A surface that mixes hydrophobic side chains, charged groups and backbone amides poses a problem of matching: whatever a binder covers loses contact with water and needs a suitable partner in its place. Here that surface is formed by helices, strands and loops of a FliG C-terminal domain-containing flagellar motor switch protein from a Rhodospirillales bacterium.

Target sequence: MKIAVTKSSDNAFEITFGEQKISVGLDDLKSLLMEVTRVLTPGGGLSKRSDTQASDLVSRMKTADDVGIQNFIPSVDEDDILILLKYGEDDEALLKKFYSNMSERSRKMHAEDMAYKFQNGIPSGQLEAAISRLLKTAQQMEEDGSLTFAL

Starting design, a helical minibinder of 77 residues: SRKDSKKLFENVLPKVLQLIAAAVMGGLSEEERREFRREVRRNISSAERLAEMLEEEGDEENYEVAERMLEMLRSMQ

In silico complex, binder last:
């Protein structure tokens, strides 16, 4: 769903929710900010949706250097890789990026484990946890130079 | 001047709400995430200036709103 907030004139703003648009004043925007921030826990920060983080990670990994992927795979939990590949199972570029940097034996093991463990899909809590761990490790490896992403 | 703080408020608040919406909705590409982080930093600077101006003016109600914007922006860095 598209969400946008634009200024139309002095003290006049348009809020878009998909196909719906409403016109509001500055005081309405202030109230909206205060209500949104009251619901969102300030001390915990803004939580990203798990499917958003997963989609972002897939996109980044497809641009990673091959040596970086070879360094990444042994640096993370094997089950987290399985969850990522199951999430992106319809993305041929993602699968090629990872499988081309594995031995044939490892690739076959991953394919068999994926079919066995996730025949009924990925539980949503497991997806969020796995993606969070993978992102943390990828960030650490990017900072130390062992993993590089194309800009 | 108080007119300058009102104009800055009118420019910053819709941008902050847009950034909050983007963070909640997700689906940003790598390029969009880099731009998102730049926009967050830019608006932190603007909101800090706005908070300073409002504090000097004694506008306590709007100062509270500016401080809430800063809290949210800093959480999105």
């Amino acid at each position: 769903m598209k969400i946008a907030v634009t200024k139309s004139s002095d003290n006049a703003f348009e809020i878009t929710f998909g196909e719906q648009k409403i016109s509001v004043g500055l005081d309405d925007l202030k109230s909206l900010l205060m209500e949104v921030t009251r619901v969102l826990t300030p001390g915990g920060g803004l939580s990203k949706r798990s499917d958003t983080q997963a989609s972002d990670l897939v996109s980044r990994m497809k641009t990673a250097d091959d040596v970086g992927i070879q360094n990444f795979i042994p640096s993370v939990d094997e089950d987290d890789i399985l969850i990522l590949l199951k999430y992106g199972e319809d993305d041929e570029a993602l699968l090629k990026k990872f499988y081309s940097n594995m031995s044939e034996r490892s690739r076959k093991m991953h394919a068999e484990d994926m079919a066995y463990k996730f025949q009924n899909g990925i539980p949503s809590g497991q997806l969020e946890a796995a993606i969070s761990r993978l992102l943390k490790t990828a960030q650490q490896m990017e900072e130390d130079g062992s993993l590089t992403f194309a800009l | 001047s108080r007119k300058d703080s009102k104009k800055l408020f009118e420019n910053v608040l819709p941008k902050v709400l847009q950034l909050i919406a983007a963070a909640v909705m997700g689906g940003l590409s790598e390029e969009e995430r880099r731009e998102f982080r730049r926009e967050v930093r830019r608006n932190i600077s603007s909101a800090e200036r706005l908070a300073e101006m409002l504090e000097e003016e004694g506008d306590e109600e709007n100062y509270e709103v500016a401080e809430r914007m800063l809290e949210m922006l800093r959480s999105m860095q």

All structures and binding effects here are computed, not measured. The binder meets the target with its first and third helices, and each variant is made from the best design so far.

The first change is R68F, in the third helix, where arginine lies against target M34 and T37 and hydrogen-bonds to T37. Predicted affinity goes down, and the variant cannot be placed reliably on the target. A phenyl ring cannot supply that hydrogen bond, which may explain the loss. R68 stays.

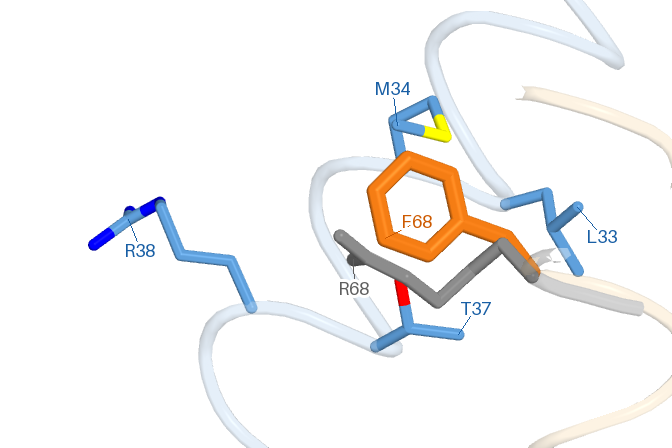
R68F beside target L33, M34, T37 and R38, with the old side chain gray, the new one orange and target residues blue. Dashes in these pictures mark polar contacts in a single prediction; the text goes by what most predictions agree on, which may be fewer bonds.

F9L replaces a first-helix ring that rests on target K30. Relative to the starting design, this variant is predicted to bind better, and it is carried forward. The binder shifts, and leucine meets target L26 instead. An aliphatic neighbor plausibly suits a hydrophobic side chain better than a charged lysine does.

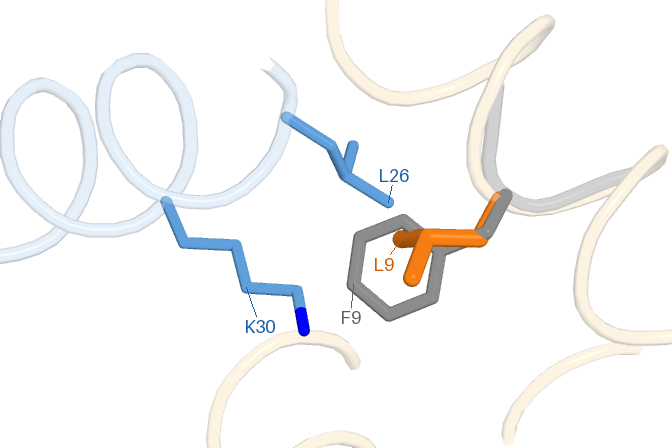
F9L with target L26 and K30.

In N11Q+L17A+E60D+Y63N, the main contact at stake is that of binder L17 with target L29, L32 and L33. Binder N11 only grazes target K7, and E60 and Y63 have no lasting partners. With these changes, the binder is predicted to grip far worse, and no dependable complex emerges. Removing leucine from a hydrophobic cluster is the likeliest cause, although no change is isolated. All are dropped.

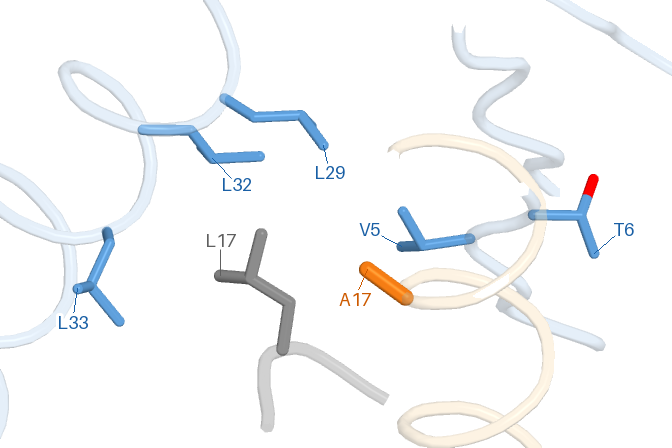
L17A with target V5, L29, L32 and L33.

A21K puts a long, charged side chain where alanine touches I3, on a target strand. The mutant is expected to bind less avidly than the best design so far, and is set aside. Lysine hydrogen-bonds to the I3 backbone, and in a shifted pose binder K6 and N11 reach target L26 and K7. However, binder P14, L17 and M25 lose their packing on target V5, L32 and M1, respectively. The new contacts apparently do not repay the lost hydrophobic ones.

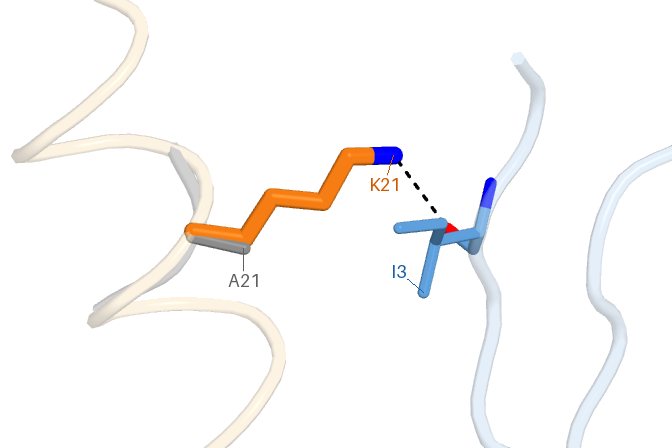
A21K with target I3.

V16W enlarges a first-helix valine that just brushes target L33. The predicted effect is strongly unfavorable for binding, and no trustworthy pose remains. A light contact need not mean spare room, and the indole may crowd either the interface or the binder's own helices. Valine is retained.

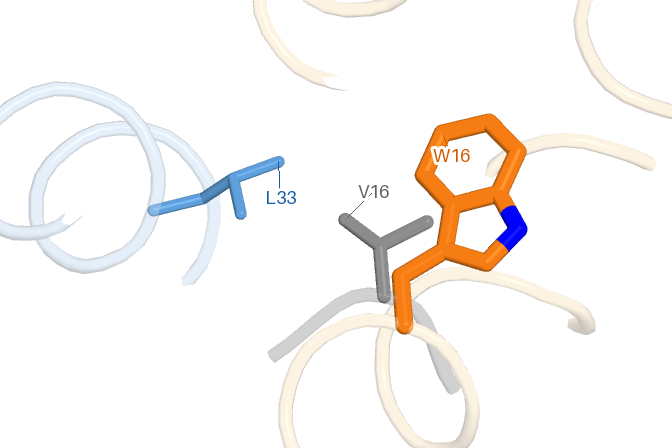
V16W with target L33.

E10P+N62Q alters both contact helices. Binder E10 forms a salt bridge with target K7 and lies against F13 and L26, near the like charge of target D10. Binder N62 hydrogen-bonds to target K30. Given these changes, binding is expected to be greatly diminished, and neither is kept. The binder's placement becomes uncertain. Proline, which lacks an amide hydrogen, may disrupt the first helix, though N62Q could contribute too.

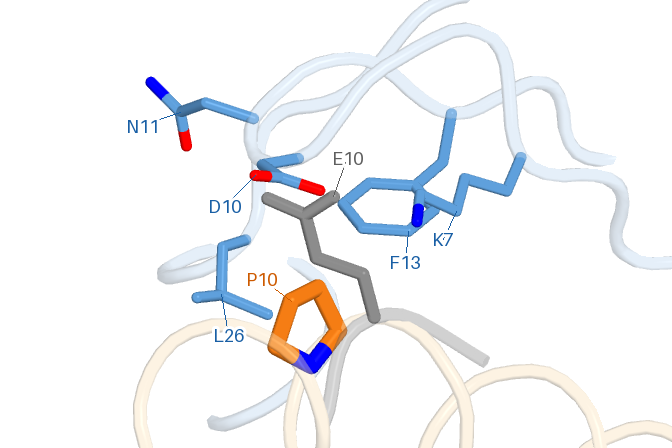
E10P with target K7, D10, N11, F13 and L26.

N11D gives a negative charge to the binder asparagine that grazes target K7. Predicted affinity goes up, making this the best design so far. The aspartate has no stable target contact in this complex, but the pose shifts and binder E61 gains a salt bridge with target K30. The benefit may therefore be indirect.

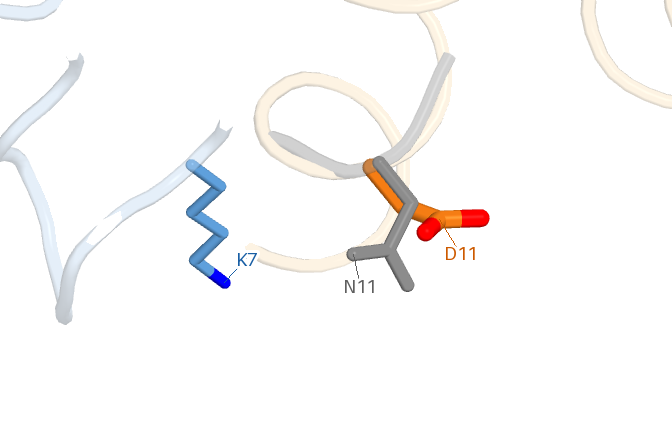
Binder N11D with target K7.

A21I offers a larger hydrocarbon in place of the alanine against target I3. Relative to the best design so far, it is expected to bind about the same, so alanine stays. Isoleucine touches that same residue, suggesting that extra bulk finds little more to bury.

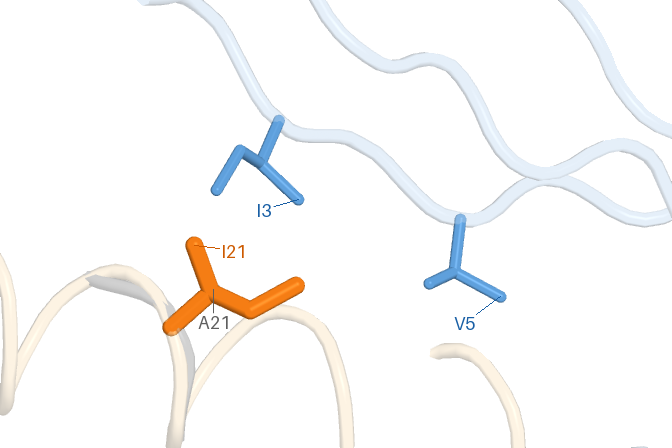
A21I with target I3 and V5.

A21G removes the methyl group with which that alanine meets target I3. With this change, the binder's modelled grip is worse, and the variant is discarded. Glycine keeps no lasting contact and also tends to destabilize helices. Together with lysine and isoleucine, it suggests that this position needs a nonpolar side chain and that a small one suffices.

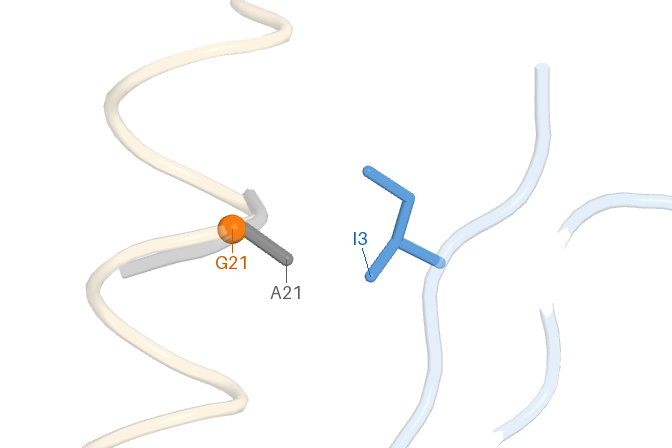
A21G with target I3.

E10M+A21V+A22T+E71S replaces the glutamate beside target K7, D10, F13 and L26, along with the alanine on target I3. Binder A22 has no regular partner, and E71 only skims target T41 and G45. The mutant is predicted to bind more avidly than the best design so far, and the whole set is carried forward. Methionine spreads across target K7, D10, N11, F13 and L26, valine keeps the I3 contact, and binder T22 and S71 make no persistent contacts. Binder P14 loses target V5, and M25 loses target I3. Relief of the repulsion from target D10 may outweigh the lost salt bridge, but credit cannot be assigned to any single change.

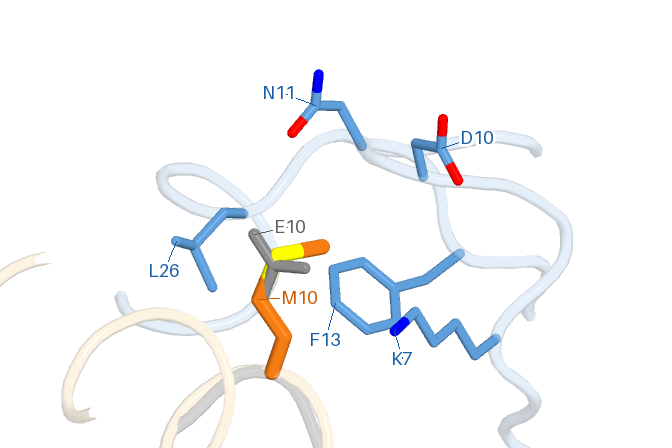
E10M with target K7, D10, N11, F13 and L26.

D11E+R68H changes binder D11, which by now forms a salt bridge with target K7, and R68, which lies along target M34 and T37 and hydrogen-bonds to T37 and the M34 backbone. The computed effect is unfavorable for binding, and the pair is dropped. Histidine preserves the packing but not the hydrogen bonds, glutamate fails to hold the salt bridge, and binder V24 loses touch with target L40. Either change could be responsible, since polar contacts depend on reach as well as chemistry.

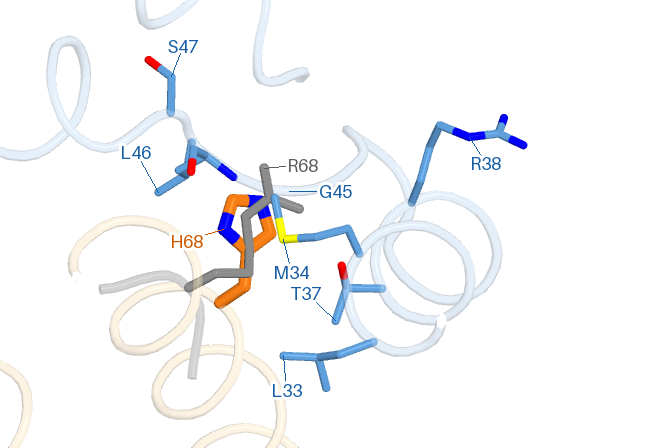
R68H with target M34, T37 and their neighbors.

D11R+R68F replaces the same salt-bridging aspartate and hydrogen-bonding arginine. Here the expectation is sharply diminished binding, and again the pair is dropped. No bound arrangement is well supported. R68F was already unfavorable alone in the starting design, and a positive charge near target K7 plausibly adds repulsion.

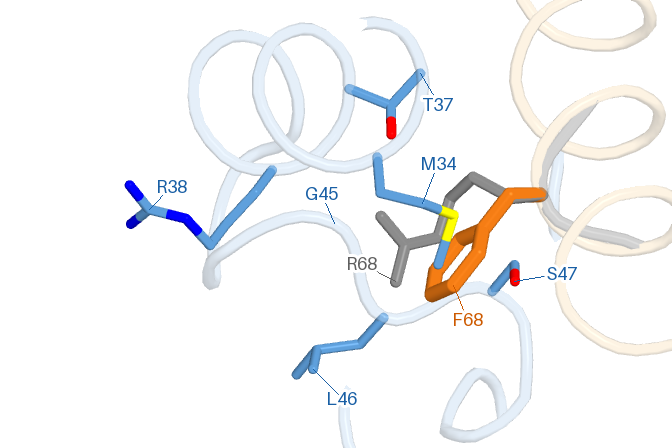
R68F with target M34, T37, R38 and G45 to S47.

M10V+P14A+V21A+S71E changes the methionine spanning the target patch around F13 and the proline against target F13 and L29. It also restores the starting residues at position 21, on target I3, and position 71, which lacks a partner. Predicted affinity falls steeply, with no convincing pose, and none of the changes is kept. Since A21 and E71 were tolerated earlier, suspicion falls on the poorer coverage that valine and alanine might give target F13, though their effects cannot be separated.

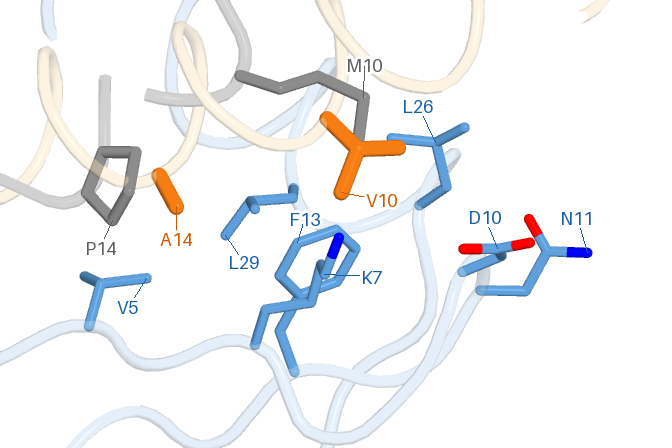
M10V and P14A with target V5, K7, D10, N11, F13, L26 and L29.

M10N+M25Q swaps two methionines for amides. Binder M10 covers target K7, D10, N11, F13 and L26, while M25 scarcely reaches target M1. Relative to the best design so far, the variant is predicted to bind better, and takes its place. Asparagine still touches F13 and hydrogen-bonds to both the side chain and backbone of target N11. Glutamine bonds to the M1 backbone, although binder Q18 loses its bond to the target I3 backbone. Neutral amides seem well suited to these target loops, but either change may carry the gain.

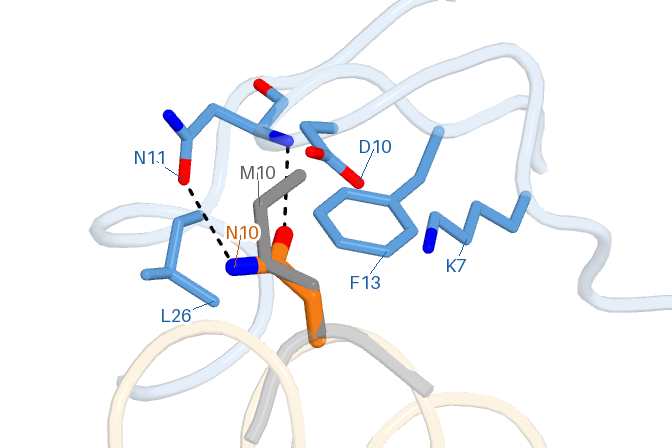
M10N with target K7, D10, N11, F13 and L26.

L9K introduces a charge where leucine rests on target L26. With it, the binder is expected to grip far worse, so leucine stays. The complex can no longer be modelled with confidence. Lysine probably sacrifices hydrophobic contact and may be repelled by target K30, a penalty that neither phenylalanine nor leucine pays.

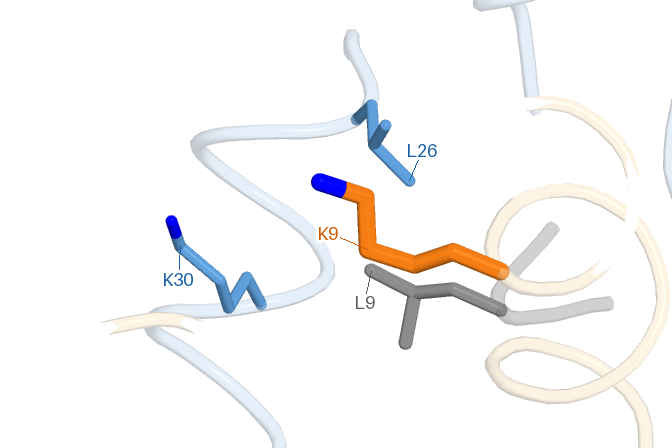
L9K with target L26 and K30.

N10H replaces the asparagine that bonds to target N11 and touches F13. By prediction, the mutant should bind less avidly than the best design so far, and it is not adopted. Histidine lies against target K7, D10 and F13 and hydrogen-bonds to the backbone of target S9, D10 and N11. These contacts look ample and do not explain the decline.

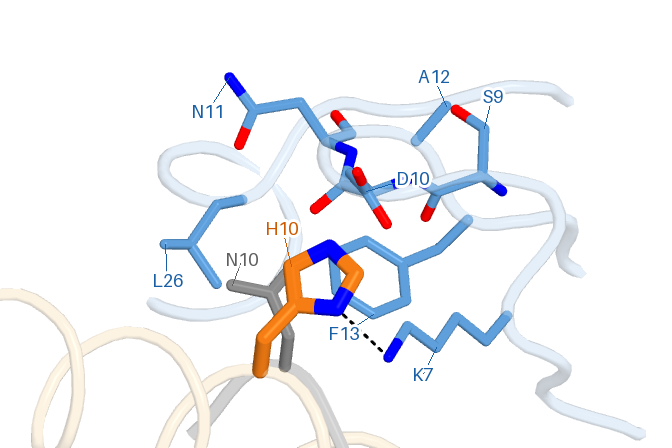
N10H with target K7, S9, D10, N11 and F13.

The best design overall carries F9L+E10N+N11D+A21V+A22T+M25Q+E71S. It is predicted to bind far better than the start, through a confidently modelled interface.

Final sequence: SRKDSKKLLNDVLPKVLQLIVTAVQGGLSEEERREFRREVRRNISSAERLAEMLEEEGDEENYEVAERMLSMLRSMQ

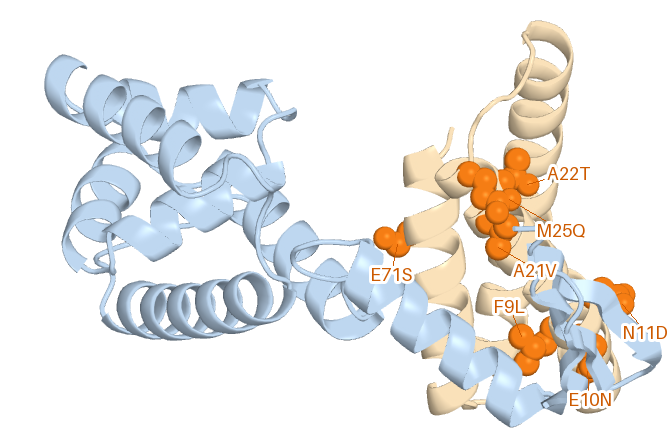
The final complex, with the target pale blue, the binder pale orange and side chains that differ from the start as orange spheres.

The predictions favor a hydrophobic face on the binder's first helix: L9 on target L26, then L13, P14 and L17 over the patch formed by target V5, F13, L29, L32 and L33, and a nonpolar residue at position 21 on target I3. From the third helix, M69 and M72, neither of them varied, cover target L33, T37 and L40.

Around this core, they favor polar groups with suitable reach. Binder N10, Q18 and Q25 offer neutral amides to the target backbone, D11 pairs with target K7, E61 and N62 engage target K30, and R68 hydrogen-bonds to target M34 and T37. They disfavor lysine at binder position 9 or 21, glycine at 21, tryptophan at 16, histidine at 10 and phenylalanine at 68. Less certainly, because the changes came in groups, they also argue against proline or valine at 10, a positive charge at 11, and trimming P14 or L17 to alanine.